# Fitting a Nanobody to a Strand-and-Loop Site on a VOC Family Protein

The target is a VOC family protein from Sphingomonadaceae; the sequence shown may be only one domain of it. VOC proteins belong to the vicinal oxygen chelate superfamily, many of whose members are metal-dependent enzymes.

Target sequence: MSRLYGNAIQAGYLVEALEPAIAFWTGTLGIGPFFVMPPPQFAWLRHDGQETERTDIIGQVALAQSGDIQIELIVPGPDASTYRDFLAGGGRGMHHLGMASDRFDDQRSAAIASGMTVATEGATQRTRFAYLQPPPDAPGPIIELIDMVPVMTEIYERVRAASQGWDGRDPMRAY

The site combines strand residues (Ala43, Trp44, Arg46 and Arg128) with loop residues (Gln41, Phe42, Glu51, Thr52, Glu53, Thr55 and Gln125). It offers a broad aromatic surface at Trp44, an acidic stretch at Glu51 and Glu53, and basic side chains at Arg46 and Arg128.

The binder is a nanobody, a single antibody domain that reaches its target mainly through three loops, CDR1 to CDR3. Residues in both chains are numbered sequentially along the sequences shown.

Starting binder sequence: QVQLQESGGGLVQAGGSLRLSCAASGNTSSIITMGWYRQAPGKEREFVAAIFRSGKTNYADSVKGRFTISRDNAKNTVYLQMNSLKPEDTAVYYCASRSYDYWGQGTQVTVSS

Here is the predicted structure of the unmutated complex.
């Protein structure tokens, strides 16, 4: 639990293809079932401080729950984003820690004041998000602030409910 | 910088319609997206609709099929046509551009039953 930014609720991973990744997470790691989410529809998007119409940053996304942490698998889209920057810098696998924000504007401002940089941020049809990059020499993770509005809570509860007592069957589901 | 001015709010009966306008002035050449947000008393501000300079649109699920956003790029003006209004649409409606950086002062929409 962050004293400043709320609970860490999500570990986000970048993957090259969704089906093989889900097969690994459900089969080898026993974590699932995964829900393939509809693509986000952006109200606006900003990357590296610049508003953009190039919003194809997530090709596919799937969610599963493992106890108190959600696993998010992302196949990045071709447009510029924190995901593409991470890969270009040689990063692989776990990309970010997702934080359940209940004071989004205040928490975003506090992170910037503490030396973090907003790499990619935007709003979708459901909520707002901001990816915060640590200072270049800091040994910290990329943090995603997720504005935990009621519709997001409902989505995450559905994913959590499916994980409880899951028997390994039907590992990949449409949301 | 950029100034946004909403107009068109008011009182309307459930099932009725309203059309909101948002005029942008100042350094408008940098505007890529314009959108509408709303805030009801005791609730957080929520997304309603957005339109890109290209004409691409996106809507919140709660208004899809009832609300239509449109844009006149020559006038730097965005419109929100609100049809089949419900009491839960009652809110202050804000026009916004470039995320949080440019906000209008809001216009009240009240839908009575």
């Amino acid at each position: 639990m962050s004293r400043l930014y709320g609970n860490a609720i999500q570990a986000g991973y970048l993957v090259e293809a969704l089906e093989p990744a889900i097969a690994f997470w459900t089969g080898t790691l026993g974590i699932g079932p995964f829900f393939v989410m509809p693509p986000p529809q952006f109200a606006w998007l900003r990357h590296d401080g610049q508003e953009t119409e190039r919003t194809d940053i997530i090709g596919q996304v799937a969610l599963a729950q493992s106890g108190d942490i959600q696993i998010e698998l992302i196949v990045p889209g071709p447009d510029a984003s924190t995901y593409r920057d991470f890969l270009a810098g040689g990063g692989r696998g776990m990309h970010h820690l997702g934080m359940a924000s209940d004071r989004f504007d205040d928490q975003r401002s506090a992170a910037i004041a503490s030396g973090m940089t907003v790499a990619t941020e935007g709003a979708t049809q459901r909520t707002r998000f901001a990816y915060l990059q640590p200072p270049p020499d800091a040994p910290g993770p990329i943090i995603e602030l997720i504005d935990m509005v009621p519709v997001m809570t409902e989505i995450y509860e559905r994913v959590r409910a499916a994980s409880q007592g899951w028997d390994g069957r039907d590992p990949m589901r449409a949301y | 910088q950029v100034q946004l001015q909403e107009s068109g709010g008011g009182l309307v009966q459930a099932g009725g319609s309203l059309r909101l306008s948002c005029a942008a002035s100042g350094n408008t050449s940098s505007i890529i997206t314009m959108g509408w947000y709303r805030q009801a008393p005791g609730k957080e501000r929520e997304f309603v609709a957005a339109i890109f300079r290209s004409g691409k649109t996106n809507y919140a699920d709660s208004v899809k099929g009832r609300f239509t956003i449109s844009r006149d790029n020559a006038k730097n003006t965005v419109y929100l046509q609100m049809n089949s209004l419900k009491p839960e649409d009652t809110a202050v409606y804000y026009c916004a551009s470039r995320s949080y950086d440019y906000w209008g002062q809001g216009t009240q929409v009240t839908v009575s039953s």

In the starting model, the binder's Ile32 and Thr33 in CDR1 met the target's acidic loop, with Thr33 also against target Trp44. In CDR2, Phe52 lay against target Glu53 and Thr55, while Ser54, Lys56 and Asn58 made hydrogen bonds. In CDR3, Tyr100 covered target Trp44 and Arg128, and Asp101 formed a salt bridge with target Arg46.

The structures are models, and every effect on binding reported below is a computed score, not a laboratory result. Each trial was compared with the current lead, the best-ranked design up to that point.

## 1. Glycine in place of Ser99

The substitution of glycine for Ser99, in CDR3, ranked better than the starting design and became the current lead. Ser99 had rested against target Trp44 and made a hydrogen bond to target Arg46. Glycine kept only slight contact with those residues and with target Glu51. Elsewhere, the backbone of the binder's Ile32 gained a hydrogen bond to Glu51. The visible contacts do not clearly explain the predicted gain, since a direct hydrogen bond was given up for it.

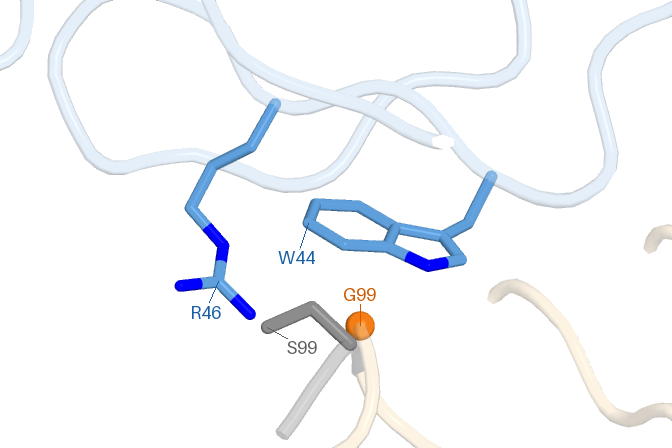
Close-up of glycine in place of Ser99, with the old side chain in gray, the new one in orange, and target Trp44 and Arg46 in blue. Each close-up shows one of several predicted models, with close polar atoms joined by dashes; a bond that most other predictions lack is treated as absent in the text.

## 2. Lysine in place of Arg53, glycine in place of Ser54, glycine in place of Arg98

Together, these two CDR2 substitutions and one CDR3 substitution scored far above the current lead, and the triple variant replaced it. Lysine kept the positive charge of Arg53 and its light contact with target Glu53. At position 54, the serine side chain's hydrogen bond to Glu53 disappeared, but the backbone's bond to the same residue remained. At position 98, the arginine's backbone hydrogen bond to target Arg46 was lost, leaving glycine in slight contact with target Trp44, Arg46 and Glu51. Removing a long side chain from position 98 may have relieved crowding, but that is an inference, and the three changes cannot be credited separately.

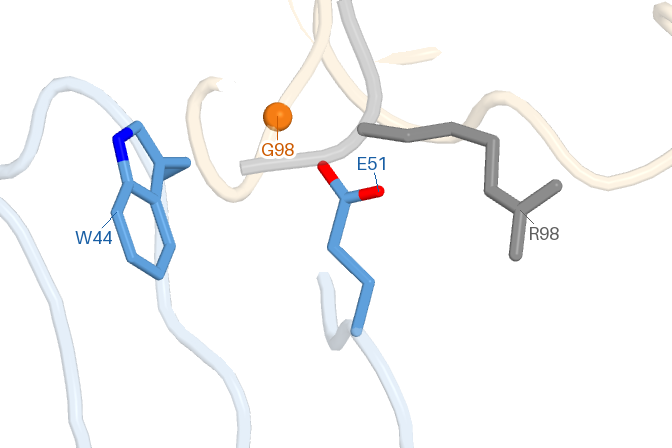
Close-up of glycine in place of Arg98, shown with target Trp44 and Glu51.

## 3. Leucine in place of Ile32, alanine in place of Thr33, leucine in place of Gly54

This set, two substitutions in CDR1 and one in CDR2, ranked worse than the current lead and was set aside. Leucine at position 32 still covered the acidic loop and added contact with target Thr52. Leucine at position 54 kept the backbone hydrogen bond to target Glu53 and added side-chain contact there. Alanine at position 33 stayed against target Trp44 and kept its backbone bond to Glu51, but lost the bond made by the threonine side chain. More nonpolar contact did not bring stronger predicted binding, and the trial does not show which substitution was responsible.

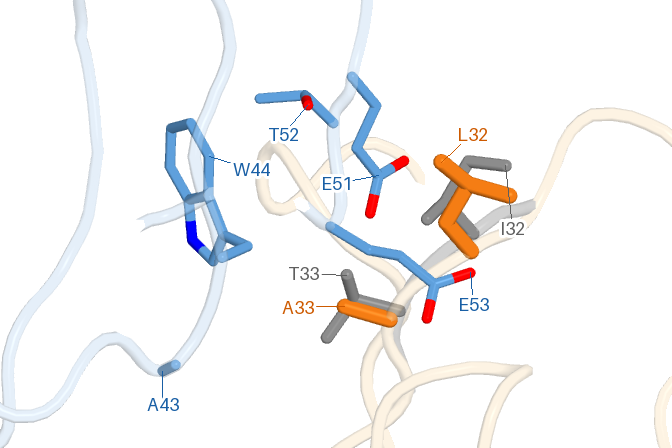
Close-up of leucine in place of Ile32 and alanine in place of Thr33, with target Ala43, Trp44, Glu51, Thr52 and Glu53.

## 4. Tyrosine in place of Phe52

With this single CDR2 substitution, predicted binding was weaker, so the current lead stayed in place. Tyrosine held the phenylalanine's position against target Glu53 and Thr55, and its side chain added a hydrogen bond to the backbone of target Phe42. The backbone of the binder's Tyr59 also gained a bond to target Gln125. The score fell despite these additions. One possible reason is that the added hydroxyl carried a cost in a place that suited a plain nonpolar ring.

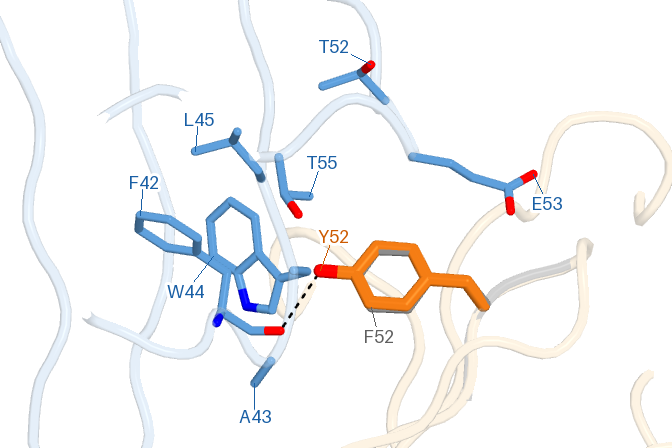
Close-up of tyrosine in place of Phe52, with target Phe42, Ala43, Trp44, Leu45, Thr52, Glu53 and Thr55.

## 5. Leucine in place of Ser30, leucine in place of Lys53, phenylalanine in place of Gly98

The three substitutions, one in each CDR, scored far below the current lead, which was retained. Before the change, Ser30 lay near target Glu51, Lys53 near target Glu53, and Gly98 close to target Trp44, Arg46 and Glu51. The model did not settle on a reliable placement for the variant, so its new contacts cannot be read. The set exchanged small or charged residues for larger nonpolar ones beside an acidic loop, which may have suited it poorly. The share of each remains unknown.

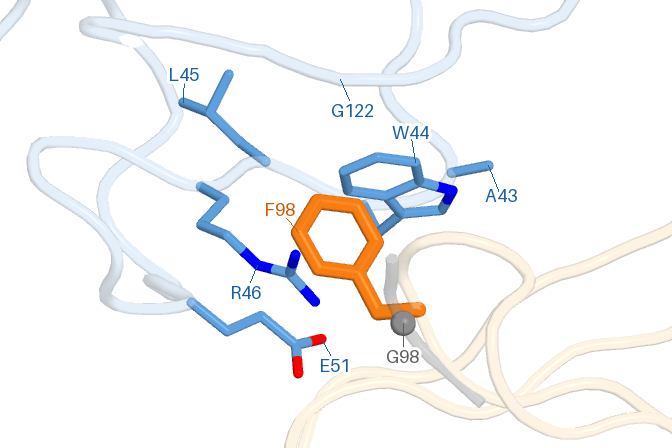
Close-up of phenylalanine in place of Gly98, the variant laid onto the earlier design's pose, with target Ala43, Trp44, Leu45, Arg46, Glu51 and Gly122.

## 6. Valine in place of Ile32

Valine at this CDR1 position scored level with the current lead, which was therefore kept. Both side chains are branched and nonpolar, and valine remained against target Glu51 and Glu53. Its backbone gained a hydrogen bond to Glu51, while the neighboring Thr33 lost its side-chain bond to the same residue. The similar character of the two side chains probably accounts for the unchanged rank.

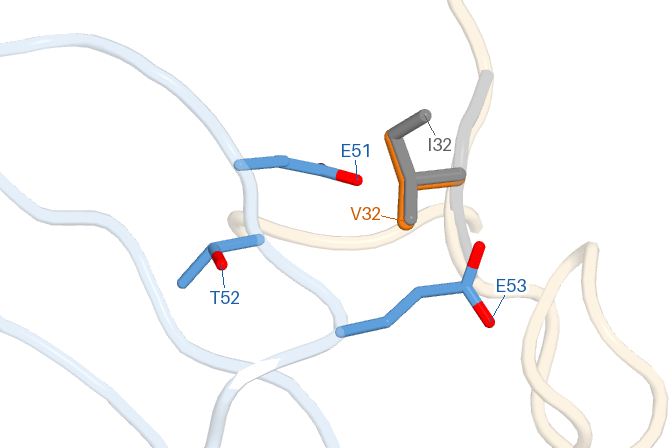
Close-up of valine in place of Ile32, with target Glu51, Thr52 and Glu53.

## 7. Histidine in place of Gly98

Histidine, tested alone at this CDR3 position, gave a predicted loss, and the current lead was unchanged. Glycine had made only slight contact with target Trp44, Arg46 and Glu51. With histidine, the backbone at position 98 made a hydrogen bond to Arg46, yet the score still dropped. The likeliest inference is one of size: this spot appears to have little use for a bulky side chain.

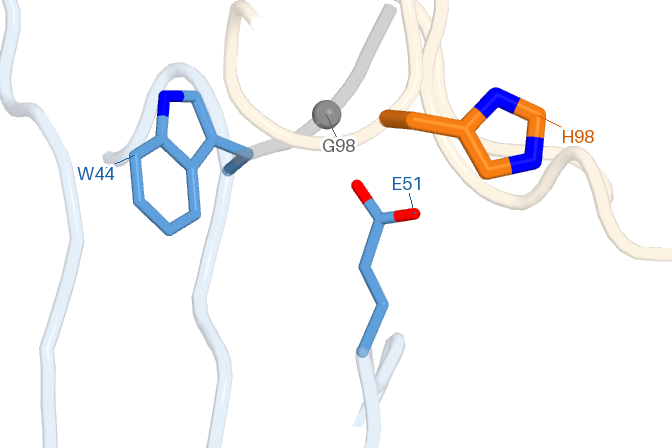
Close-up of histidine in place of Gly98, with target Trp44 and Glu51.

## 8. Aspartate in place of Gly54, arginine in place of Gly99, leucine in place of Tyr100

This combination of one CDR2 and two CDR3 substitutions ranked far worse, and the current lead was retained. Aspartate at position 54 put a negative charge near target Glu53, which is also negative. Arginine at position 99 formed a salt bridge with target Glu121 but sat close to target Arg46 and Arg108, both of its own charge. Leucine at position 100 kept slight contact with target Trp44 and lost the tyrosine's contacts with target Ala123 and Arg128. Repulsion between like charges may have contributed, though the effects cannot be separated.

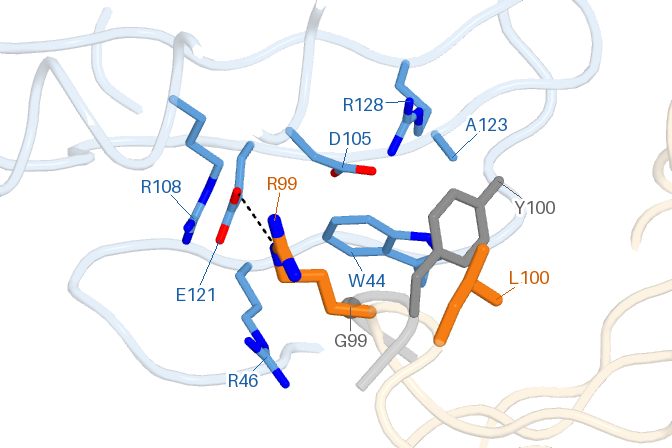
Close-up of arginine in place of Gly99 and leucine in place of Tyr100, with target Trp44, Arg46, Asp105, Arg108, Glu121, Ala123 and Arg128.

## 9. Tryptophan in place of Tyr100

Exchanging one large CDR3 aromatic for another made no appreciable difference to the score, and the current lead stayed. Tryptophan lay against the same target residues as tyrosine had: Trp44, Ala123 and Arg128. A broad aromatic ring appears to be enough to hold this surface, whichever of the two supplies it.

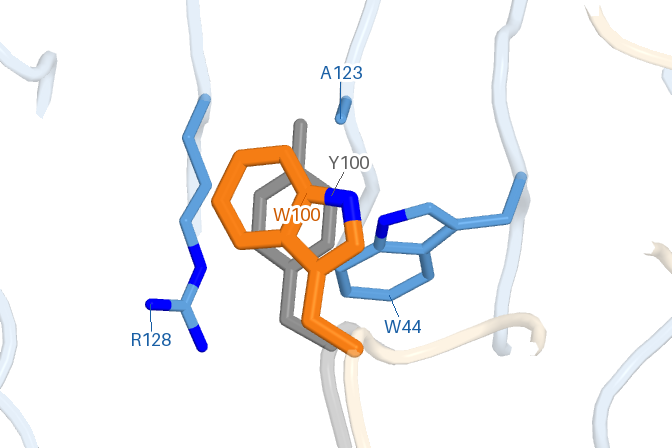
Close-up of tryptophan in place of Tyr100, with target Trp44, Ala123 and Arg128.

## 10. Arginine in place of Phe52, arginine in place of Tyr100, threonine in place of Asp101

For this set, one substitution in CDR2 and two in CDR3, the predicted loss was large and the current lead was kept. Phe52 had covered target Glu53 and Thr55, Tyr100 had covered target Trp44, Ala123 and Arg128, and Asp101 had held target Arg46 through a salt bridge. No dependable placement emerged for the replacements. Arginine at position 100 would bring positive charge toward Arg128, and threonine cannot replace the charge of Asp101. Either could have hurt, but the trial does not separate them.

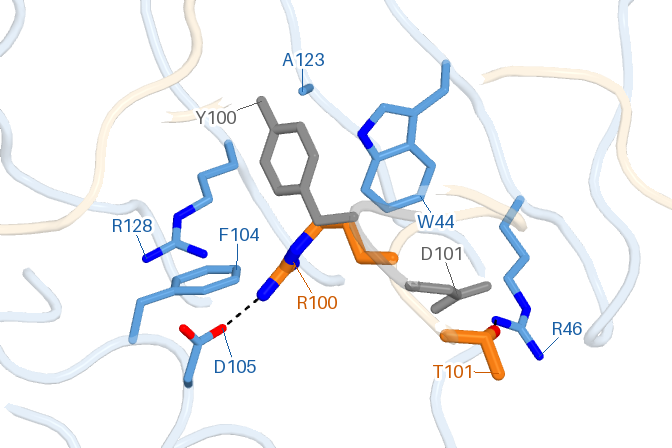
Close-up of arginine in place of Tyr100 and threonine in place of Asp101, with target Trp44, Arg46, Phe104, Asp105, Ala123 and Arg128.

## 11. Methionine in place of Asn58, valine in place of Gly98, phenylalanine in place of Tyr100

These substitutions, one in CDR2 and two in CDR3, scored far below the current lead, which remained. Asn58 had rested against target Gln41, and its side chain had made a hydrogen bond to the backbone of target Phe42. Methionine's nonpolar side chain is poorly suited to replacing that bond. The variant's own position was too uncertain to interpret, so the loss cannot be assigned to any one of the three.

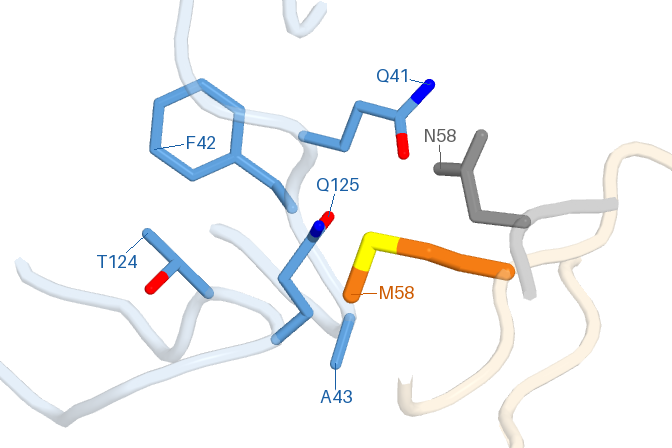
Close-up of methionine in place of Asn58, with target Gln41, Phe42, Ala43, Thr124 and Gln125.

## 12. Glutamine in place of Ile32

Glutamine at this CDR1 position ranked worse than the current lead and was not carried forward. It kept contact with target Glu51 but lost the isoleucine's contact with Glu53. The changes spread into CDR2: Phe52 gained contact with target Trp44 and Thr52, while Gly54 lost its backbone hydrogen bond to Glu53 and Asn58 moved off target Gln41. Set beside the valine result, this suggests that position 32 favors a nonpolar side chain over a polar one.

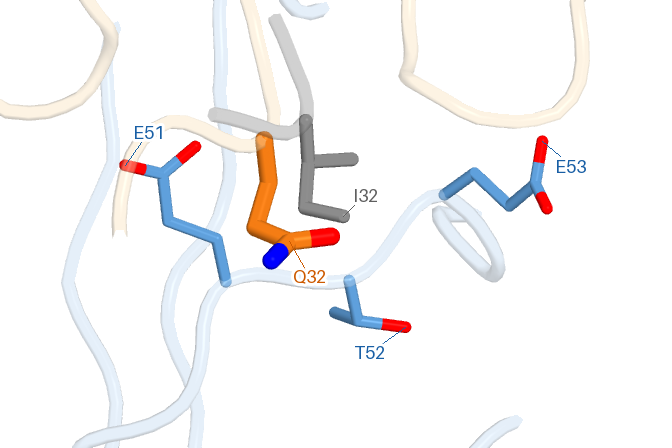
Close-up of glutamine in place of Ile32, with target Glu51, Thr52 and Glu53.

## 13. Glutamate in place of Tyr100

This CDR3 substitution left the predicted rank about where it was, so the current lead stood. Glutamate gave up the aromatic ring and its contact with target Ala123. It remained against target Trp44, with a hydrogen bond there, and formed a salt bridge with target Arg128. The attraction between opposite charges plausibly made up for the lost ring.

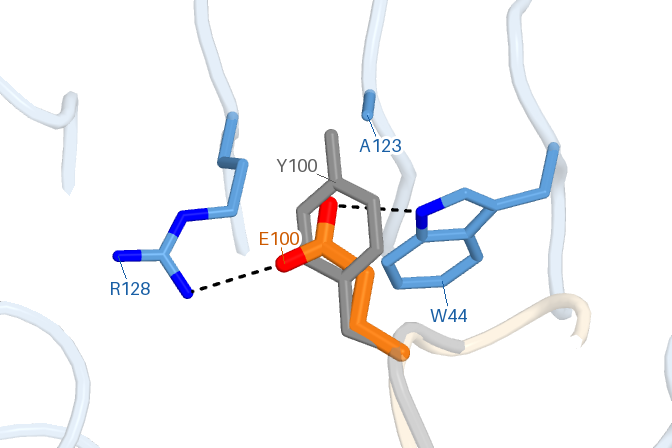
Close-up of glutamate in place of Tyr100, with target Trp44, Ala123 and Arg128.

## 14. Histidine in place of Ile32, glutamine in place of Tyr59, tryptophan in place of Tyr100

The set, spread across all three CDRs, ranked far worse than the current lead, which was retained. Tryptophan kept the tyrosine's contacts and had been neutral when tested alone. Glutamine at position 59 stayed in slight contact with target Gln41, much as tyrosine had. Histidine traded contact with target Glu53 for contact with target Thr52, and Asn58 lost its contact with Gln41. A polar ring in place of nonpolar Ile32 is a plausible source of trouble, but the effect of Tyr59 was never isolated.

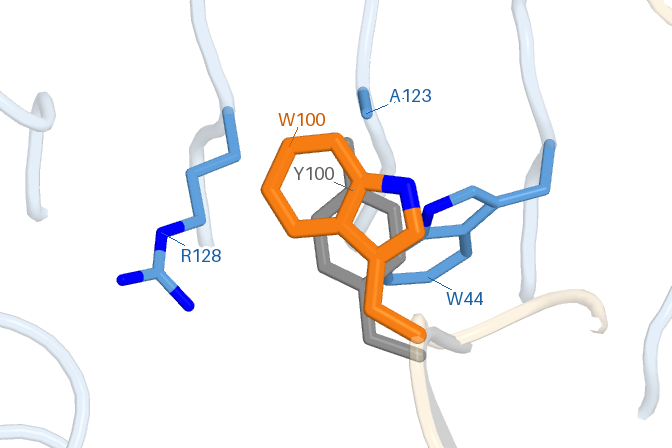
Close-up of tryptophan in place of Tyr100, with target Trp44, Ala123 and Arg128.

## 15. Tryptophan in place of Ala50, aspartate in place of Gly55, leucine in place of Lys56

With these three CDR2 substitutions, predicted binding was far weaker, and the current lead was unchanged. Ala50 had fitted against target Ala43, Gly55 had lain near target Glu53, and Lys56 had made a hydrogen bond to target Thr55. The variant's arrangement could not be modelled with confidence. Tryptophan is much larger than the alanine it replaced, so crowding is a reasonable suspicion, though not one this trial can isolate.

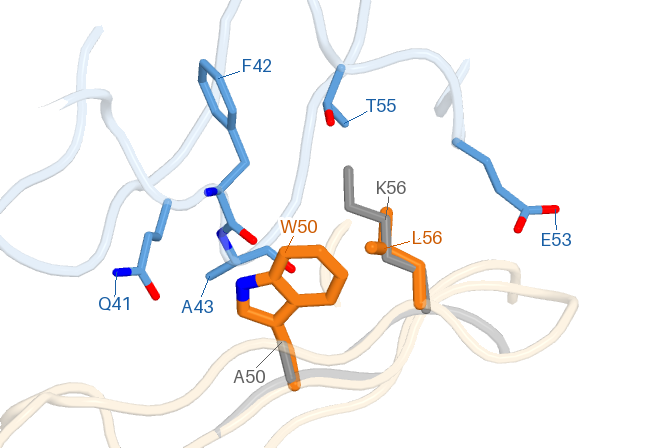
Close-up of tryptophan in place of Ala50 and leucine in place of Lys56, the variant laid onto the earlier design's pose, with target Gln41, Phe42, Ala43, Glu53 and Thr55.

## 16. Asparagine in place of Gly54, aspartate in place of Gly99, serine in place of Asp101

This group, one substitution in CDR2 and two in CDR3, scored far below the current lead, which was kept. Asparagine added side-chain contact and a hydrogen bond to the backbone of target Glu53. Aspartate at position 99 formed a salt bridge with target Arg46, while serine at position 101 lost the one Asp101 had made and had no steady contact of its own. Tyr100 also lost its contact with target Ala123. The salt bridge had in effect moved from one position to another, and the contacts alone do not explain so large a loss.

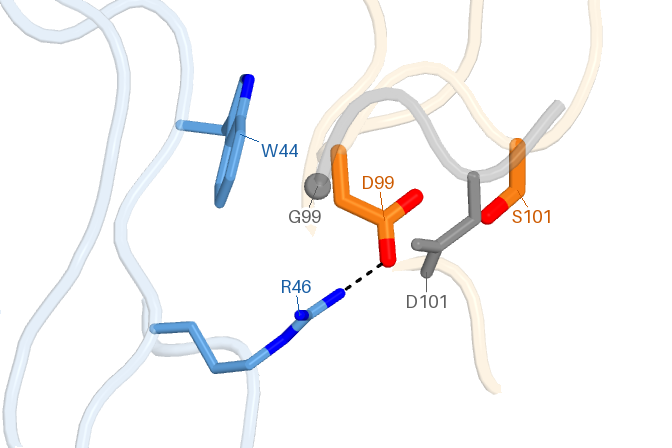
Close-up of aspartate in place of Gly99 and serine in place of Asp101, with target Trp44 and Arg46.

## The final design

The best-ranked design was the one established in the second trial. It carried glycine at positions 54, 98 and 99 and lysine at position 53, and it ranked far better than the starting design. Its interface was modelled with confidence, but whether it binds in reality is unknown.

Final binder sequence: QVQLQESGGGLVQAGGSLRLSCAASGNTSSIITMGWYRQAPGKEREFVAAIFKGGKTNYADSVKGRFTISRDNAKNTVYLQMNSLKPEDTAVYYCASGGYDYWGQGTQVTVSS

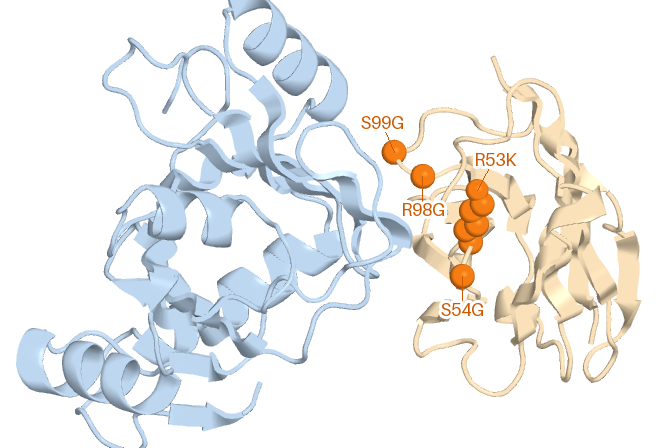
The whole final complex, with the target in pale blue, the binder in pale orange, and the side chains that differ from the start as orange spheres.

## What this target wants from a binder

The predictions favor a nonpolar, branched side chain at position 32, against target Glu51 and Glu53. Isoleucine and valine ranked alike, while glutamine alone ranked worse. At position 52 they favor phenylalanine over tyrosine.

Position 100 should cover target Trp44 and reach Arg128. Tyrosine, tryptophan and glutamate did this about equally well, so either a broad aromatic or a negative charge appears to serve. Leucine, arginine and phenylalanine appeared there only in losing combinations, which leaves their own effects open.

Glycine is favored at position 98, where histidine alone ranked worse and larger nonpolar residues appeared only in losing sets. Glycine also ranked better than serine at position 99. At position 54 the case for glycine is weaker, because every substitution there came with others.

The modelled contacts also support keeping Thr33 beside Trp44 and Glu51, small Ala50 against Ala43, Lys56 at Thr55, Asn58 at Gln41 and Phe42, and Asp101 paired with Arg46. Changes at these positions were tested only in combination, so that advice is tentative.

What the predictions advise against is bulk at position 98 and a polar side chain at position 32. More cautiously, they also warn against placing negative charge near Glu53 or positive charge near Arg46 and Arg128. Added contacts alone were a poor guide: several variants gained hydrogen bonds or salt bridges and still ranked worse.